# Nanobody variants against ribosomal protein uS9m

Target, small ribosomal subunit protein uS9m: MTTSNKPVTYSSSGGRKTSTARVHLKNTGQSKILINGFEPLKYLEQEILVQDMLLPLKVTNTLENFEINIKVEGGGRTGQAGAARLALSNVLVKVSEDYRVLLRQFGLLTRDARKKERKKYGLKAARKAPQFSKR

Starting nanobody (VHH): QVQLVESGGGMVQPGGSLRLSCAASGFNFSFLTLSWVRRAPGKGPEWVSTIGTSGRNTNYADSVKGRFTISRDNAKNTLYLQMNSLKPEDTALYYCAARRVFAVREHWGQGTQVTVSS

A model of the two together, with the target as the first chain:
């Protein structure tokens, strides 16, 4: 029997069209990110998709804080990355409500298809970008 | 792909200071975990220090704690190593190493020479 002292696990989900994602996150102080058992780049095959999926961790400065296992299904890799991104945003709010403000500022808490068009760049455009209310 | 260019090495007397820089390009710098590694004459590589993606998580080898400070400027895509109270034992070729936080492969620069001698 492999026994470990595992910390509390946070779980959440997200969706994008036909794709769904479930995320299990442990606050261990160590960084490890897997998607369907693979390294993210190996599974998603494109660094842009990996970076897009990890935006919630980037904007909250938690890229290296958690052990994260992501399960995705349905749709293609682009949809799966979007579903996982939403699931990561949702689980981060469960870890700390303080993350909600940053995640909302970058439109990372909504599955609206128009959201991804206005949030193509990490942090730089958010201050001068069009408001979330209309476009 | 990831390109790393170190600079700032040179000759300095014991007790002196140097600041090393490593300019990174070819990848999104904010997703890189960064390290300094040194190779003294006739010895294998020795890890010196590591800094996380945000700049908040730093770790140092015992041999340099209190004398060296690692930092990064994500706006300039540059990693730094401030070396104070230098000793002859610090003489080495210093390499910048980078790893994407979602991968295991490390990328290395060509190194910059630091020589501490009277």
């Amino acid at each position: 029997m492999t026994t470990s002292n595992k910390p509390v696990t946070y779980s959440s989900s997200g969706g994008r069209k036909t794709s769904t994602a479930r995320v299990h996150l442990k606050n261990t102080g160590q960084s490890k990110i897997l998607i369907n058992g693979f390294e993210p780049l190996k599974y998603l095959e494109q660094e842009i998709l990996v970076q897009d999926m990890l935006l919630p961790l980037k904007v909250t400065n938690t890229l290296e804080n958690f052990e994260i296992n992501i399960k995705v299904e349905g749709g293609g890799r682009t949809g799966q990355a979007g579903a996982a991104r939403l699931a990561l945003s949702n689980v981060l709010v469960k870890v700390s409500e303080d993350y909600r403000v940053l995640l909302r500022q970058f439109g990372l808490l909504t599955r609206d298809a128009r959201k991804k068009e206005r949030k193509k760049y990490g942090l730089k455009a958010a201050r001068k970008a069009p408001q979330f209310s209309k476009r | 792909q990831v390109q790393l260019v170190e600079s700032g090495g040179g000759m300095v007397q014991p007790g002196g200071s140097l600041r090393l820089s490593c300019a990174a390009s070819g990848f999104n710098f904010s997703f890189l975990t960064l390290s300094w590694v040194r190779r003294a004459p006739g010895k294998g590589p020795e890890w010196v220090s590591t800094i996380g993606t945000s700049g908040r998580n730093t770790n140092y080898a015992d041999s340099v704690k209190g004398r060296f400070t690692i930092s990064r400027d994500n706006a300039k895509n540059t990693l730094y190593l401030q070396m104070n109270s230098l000793k002859p034992e610090d003489t080495a070729l210093y390499y910048c190493a980078a790893r994407r936080v979602f991968a295991v492969r490390e990328h290395w620069g060509q190194g910059t020479q630091v020589t501490v001698s009277s």

The site comprises target residues P40, L41, E47, V50, Q51, L54 and K58 in helices, and E39, N61, L63 and E64 in loops. It mixes hydrophobic surface with charged and polar side chains, and all three CDRs of the nanobody reach it.

All structures and binding outcomes here are computed predictions, not measurements. Numbering is sequential along each chain rather than by an antibody scheme. Each variant is made from and compared with the current lead, initially the starting nanobody, and every mutation is in the binder.

## 1. R99E

R99 in CDR3 has no stable contact with the target. With glutamate here, predicted affinity is far lower, and the mutation is dropped. No reliable pose emerges. Direct contacts do not explain the loss, though an added negative charge may be unwelcome near the site's glutamates.

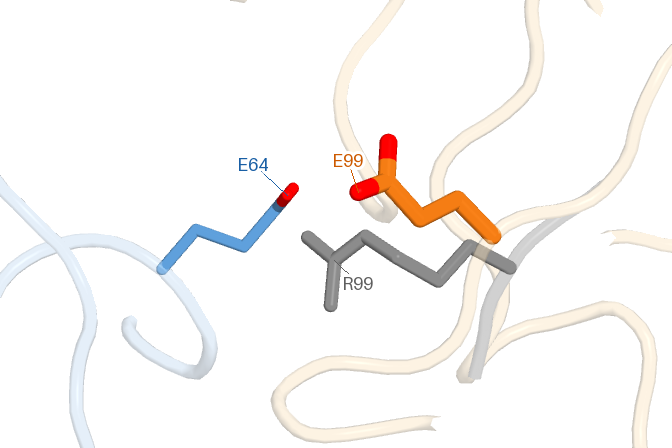
R99E overlaid on the earlier pose near target E64, with the old side chain gray, the new one orange and target residues blue. The close-ups each come from a single predicted structure, whose polar contacts are dashed; the text follows the consensus of the predictions, so the two can differ.

## 2. S30D

S30 in CDR1 only grazes target K58 and L63. The variant comes out ahead in the prediction and becomes the current lead. D30 rests against K58 and forms a salt bridge with it, while binder N28 gains packing and a hydrogen bond with target Q51. The charge pair probably helps, both directly and by settling CDR1 against the helix.

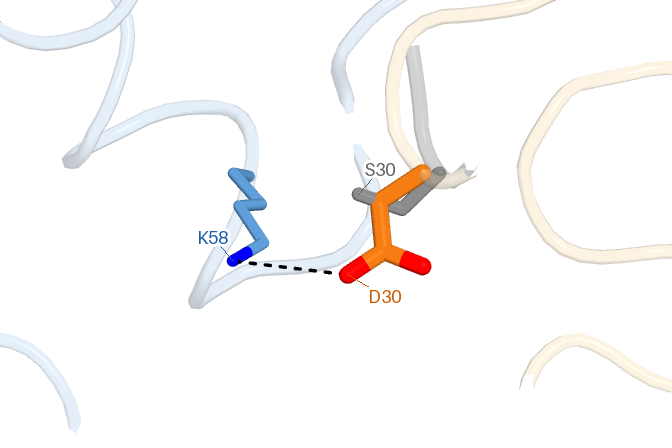
S30D beside target K58.

## 3. F31D+T53L

F31 in CDR1 lies against target Q51, L54, K58 and L63. T53 in CDR2 contacts target L63 and E64, with hydrogen bonding to E64 that includes a backbone bond. The pair falls far behind in the prediction and is discarded. The binder cannot be placed with confidence. Putting a charge against leucines and removing the threonine hydroxyl could each be costly, but their effects are not separated.

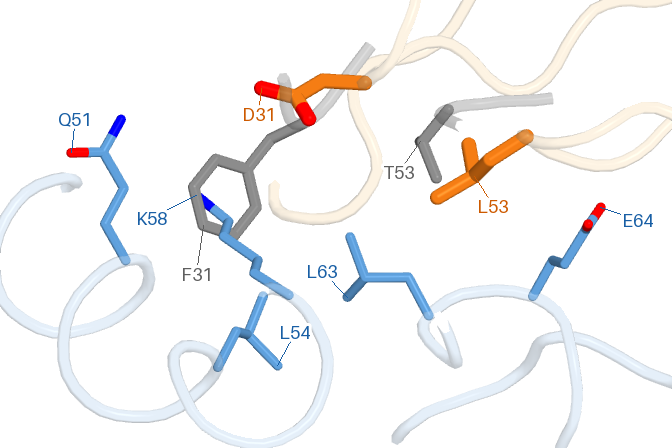
F31D+T53L with target Q51, L54, K58, L63 and E64.

## 4. N28T+A103N

N28 in CDR1 packs against target Q51 and hydrogen bonds to it, while A103 in CDR3 just brushes target E39. Predicted affinity is much lower, so the current lead stands. T28 keeps a hydrogen bond to Q51 without the packing, and N103 still hardly reaches E39. These small differences do not account for so large a drop, and neither mutation can be singled out.

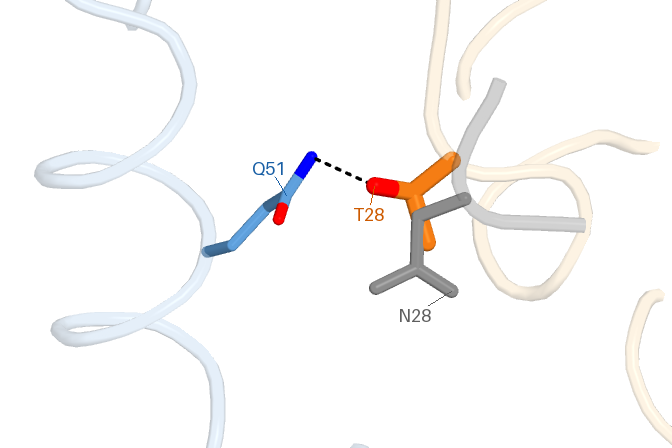
N28T beside target Q51.

## 5. V104H

V104 in CDR3 makes only glancing contact with target E39. The variant comes out about level in the prediction and is not kept. H104 hydrogen bonds to E39, and the pose shifts. The cost of accommodating a bulky ring may offset the new bond.

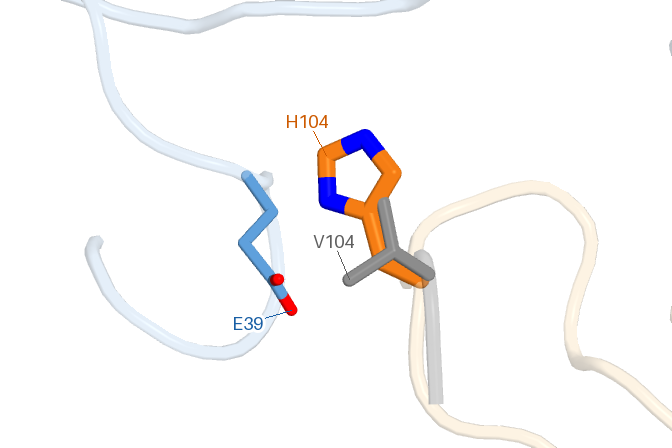
V104H and target E39, with the old binder overlaid on the new pose.

## 6. F31S

This mutation changes F31 alone, the CDR1 ring that covers target Q51, L54, K58 and L63. Serine puts the variant far behind in the prediction, and F31 stays. No dependable pose is found. A small polar side chain probably cannot replace the ring's contact with the leucines and the aliphatic stem of K58.

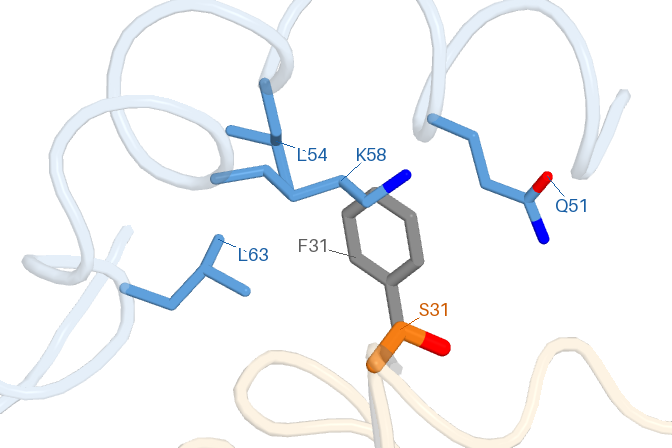
F31S overlaid on the earlier pose, with target Q51, L54, K58 and L63.

## 7. V101Y

V101 in CDR3 sits against target E64. Predicted affinity is far lower with tyrosine, so valine is retained. The binder's placement becomes uncertain, perhaps because a space that suits a compact side chain has no room for a phenol ring.

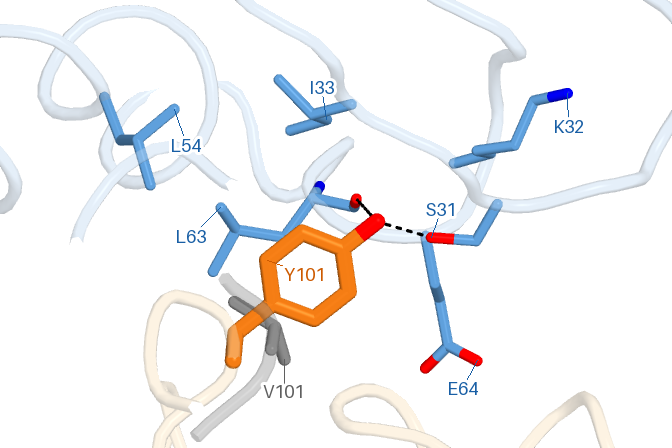
V101Y with target residues S31, K32, I33, L54, L63 and E64.

## 8. D30P+F102I

D30 holds the salt bridge to target K58, and F102 in CDR3 nestles among target P40, L41, E47, V50, Q51 and L54. Together the mutations come out far behind in the prediction, and neither is kept. There is no trustworthy pose. Proline removes the charge and constrains CDR1, while isoleucine lacks the broad aromatic face, so either or both could be responsible.

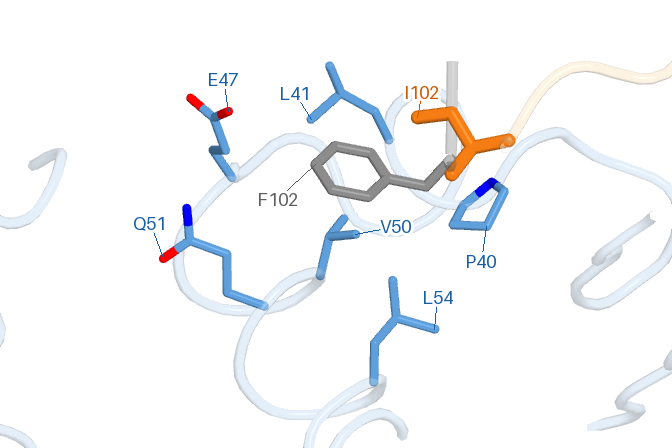
F102I with target P40, L41, E47, V50, Q51 and L54.

## 9. F31Y+T53Y

F31 covers the target patch around L54 and L63, and T53 hydrogen bonds to target E64. With tyrosine at both positions, predicted affinity is much lower and the current lead is unchanged. The complex has no well-defined arrangement. Crowding at position 53 is plausible, as is a poorly accommodated hydroxyl at 31, but this variant cannot distinguish them.

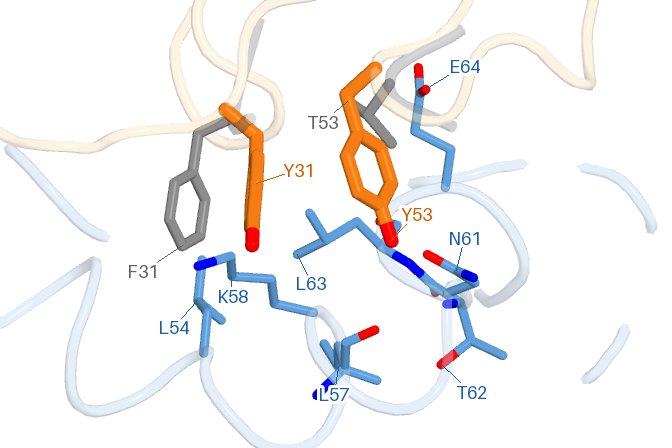
F31Y+T53Y overlaid on the earlier pose, with target L54, L57, K58, N61, T62, L63 and E64.

## 10. R100N

R100 in CDR3 lies along target E47 and forms a salt bridge with it. The prediction puts asparagine far behind, and arginine stays. No reliable binding geometry remains. Asparagine is shorter and neutral, so the likely cause is loss of the reach and charge that engage E47.

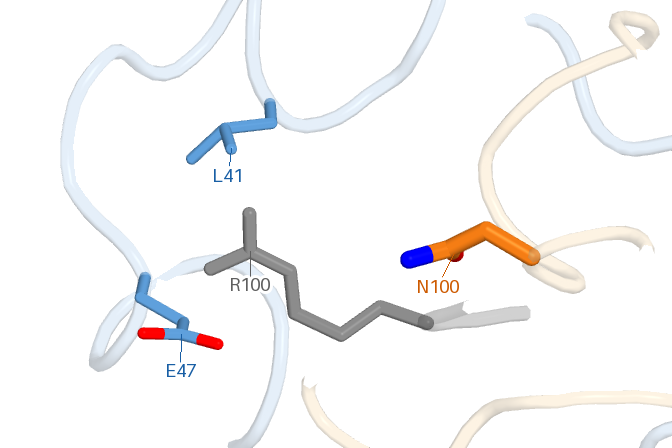
R100N with target L41 and E47.

## 11. F27M+V104S

F27 in CDR1 touches target E47 in the starting design but has no persistent contact in the current lead. V104 only skims target E39. Predicted affinity is higher, and both mutations pass into the current lead. M27 also lacks a stable contact, whereas S104 hydrogen bonds to E39. Serine may supply this bond without the bulk of the histidine in variant 5, although a contribution from M27 cannot be excluded.

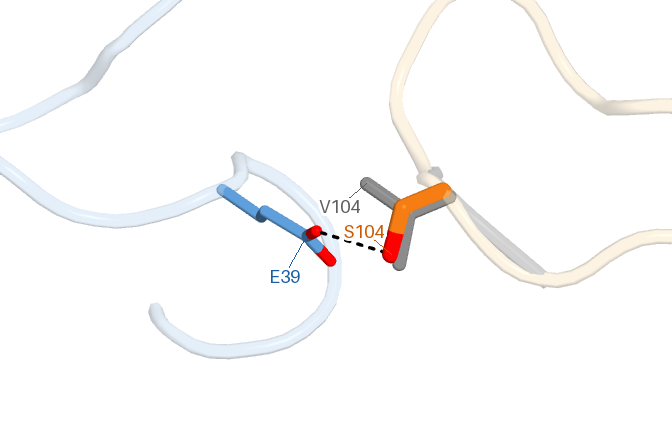
V104S beside target E39.

## 12. F102Y

F102 occupies the surface formed by target P40, L41, E47, V50, Q51 and L54. Tyrosine comes out ahead in the prediction, making this variant the current lead. Y102 preserves that packing and adds hydrogen bonds to E47 and Q51. It appears to suit both parts of this surface, with a ring for the hydrophobic residues and a hydroxyl for their polar neighbors.

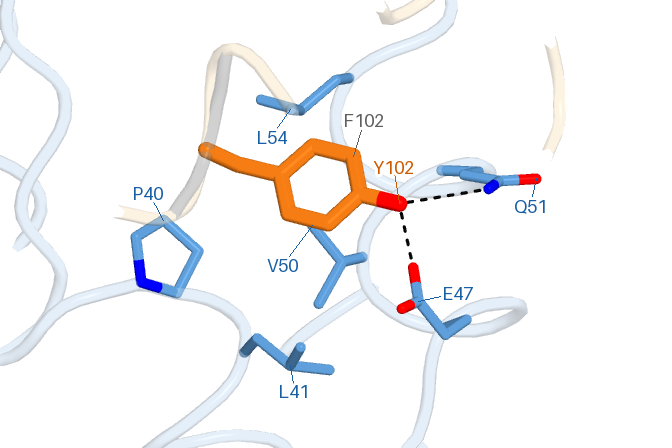
F102Y with target P40, L41, E47, V50, Q51 and L54.

## 13. N28D+T33R

In CDR1, N28 now touches target Q51 only lightly, and T33 hydrogen bonds to target E64. Predicted affinity is essentially unchanged, so neither mutation is carried forward. D28 forms a salt bridge with target K58, and R33 packs against E64 and forms another there. Binder D30 and T53 already engage these target residues, so the new pairs may add little after the cost of shedding water. The mutations could also offset each other.

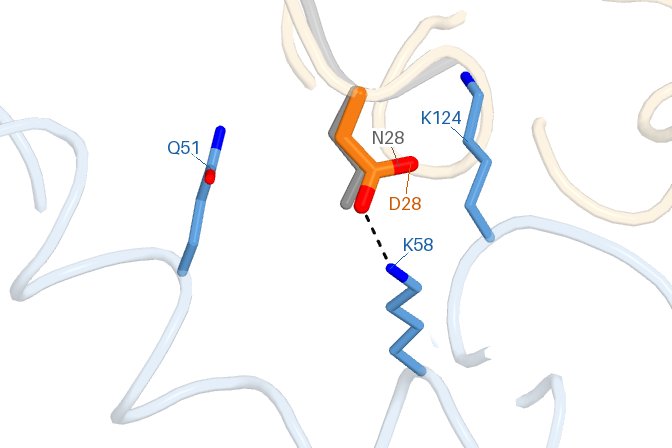
N28D with target Q51, K58 and K124, with the old binder overlaid on the new pose.

## 14. R99Y

In the current lead, R99 makes marginal contact with target E64. The variant comes out behind in the prediction and is set aside. The pose shifts, and Y99 grazes target R127, P130 and F132, outside the site. Taken with R99E, this suggests that arginine supports CDR3 shape or overall charge balance, a role its contacts do not reveal.

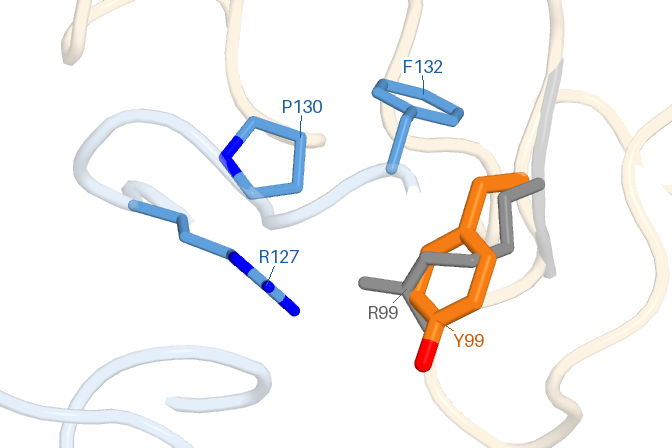
R99Y with target R127, P130 and F132, with the old binder overlaid on the new pose.

## 15. R100H

R100 supplies packing and a salt bridge to target E47. Histidine gives far lower predicted affinity, and the current lead holds. H100 scarcely reaches E47, and binder Y102 loses its own hydrogen bond to that residue. As with asparagine, a shorter, largely uncharged side chain seems inadequate, and R100 may also position E47 for Y102.

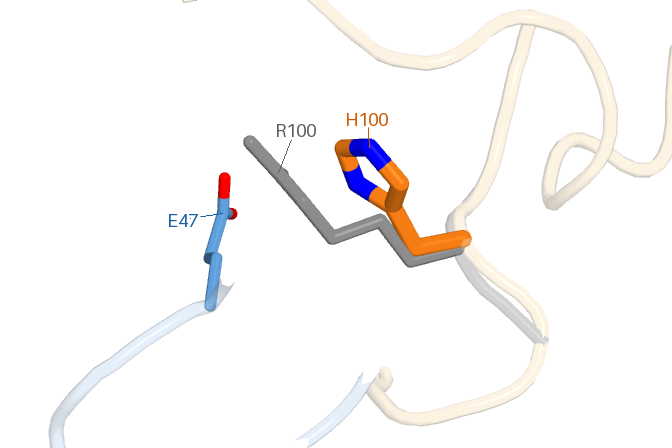
R100H beside target E47.

## 16. Y102P

Y102 packs among target P40, L41, E47, V50, Q51 and L54, hydrogen bonding to E47 and Q51. Proline lands far behind in the prediction and is not adopted. The binder has no convincing placement. Proline removes both the aromatic ring and the hydroxyl, which probably empties the patch, and it may also distort CDR3.

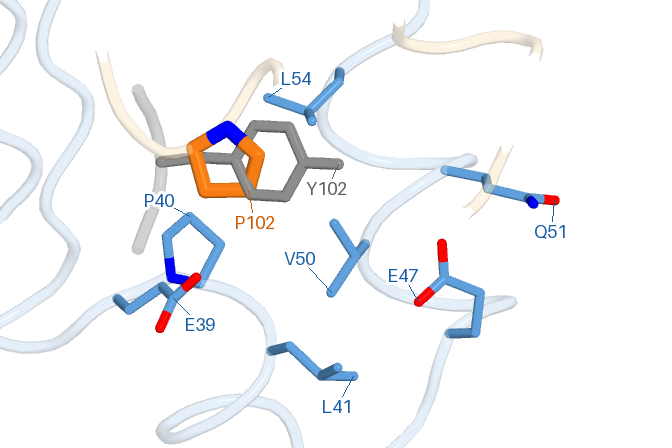
Y102P with target E39, P40, L41, E47, V50, Q51 and L54.

## Final design and target preferences

The best design is variant 12, which carries F27M+S30D+F102Y+V104S and comes out far ahead of the start in the prediction, with a confidently modelled interface.

Final sequence: QVQLVESGGGMVQPGGSLRLSCAASGMNFDFLTLSWVRRAPGKGPEWVSTIGTSGRNTNYADSVKGRFTISRDNAKNTLYLQMNSLKPEDTALYYCAARRVYASREHWGQGTQVTVSS

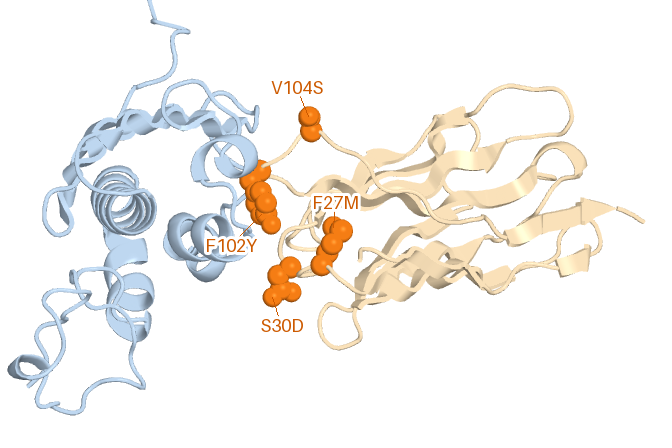
The final complex, with the target pale blue, the binder pale orange and side chains that differ from the start as orange spheres.

The predictions favor aromatic side chains on the hydrophobic parts of this site: binder F31 over target L54 and L63, and binder Y102 over target P40, L41, V50 and L54, where it also bonds to E47 and Q51. Around them they favor complementary charges, with binder D30 facing target K58 and the long R100 facing target E47. Small side chains complete the modelled interface. Binder T33 and T53 hydrogen bond to target E64, V101 packs against it, and S104 bonds to target E39, though the benefit of serine is not separated from that of M27.

The predictions disfavor a small polar residue at binder position 31, a shorter or neutral one at 100, a large ring at 101 and proline at 102. They also favor keeping R99 despite its minimal contact. Extra hydrogen bonds or salt bridges do not by themselves raise predicted affinity, and the clearest gains come from modest substitutions that add a polar partner while preserving the existing packing.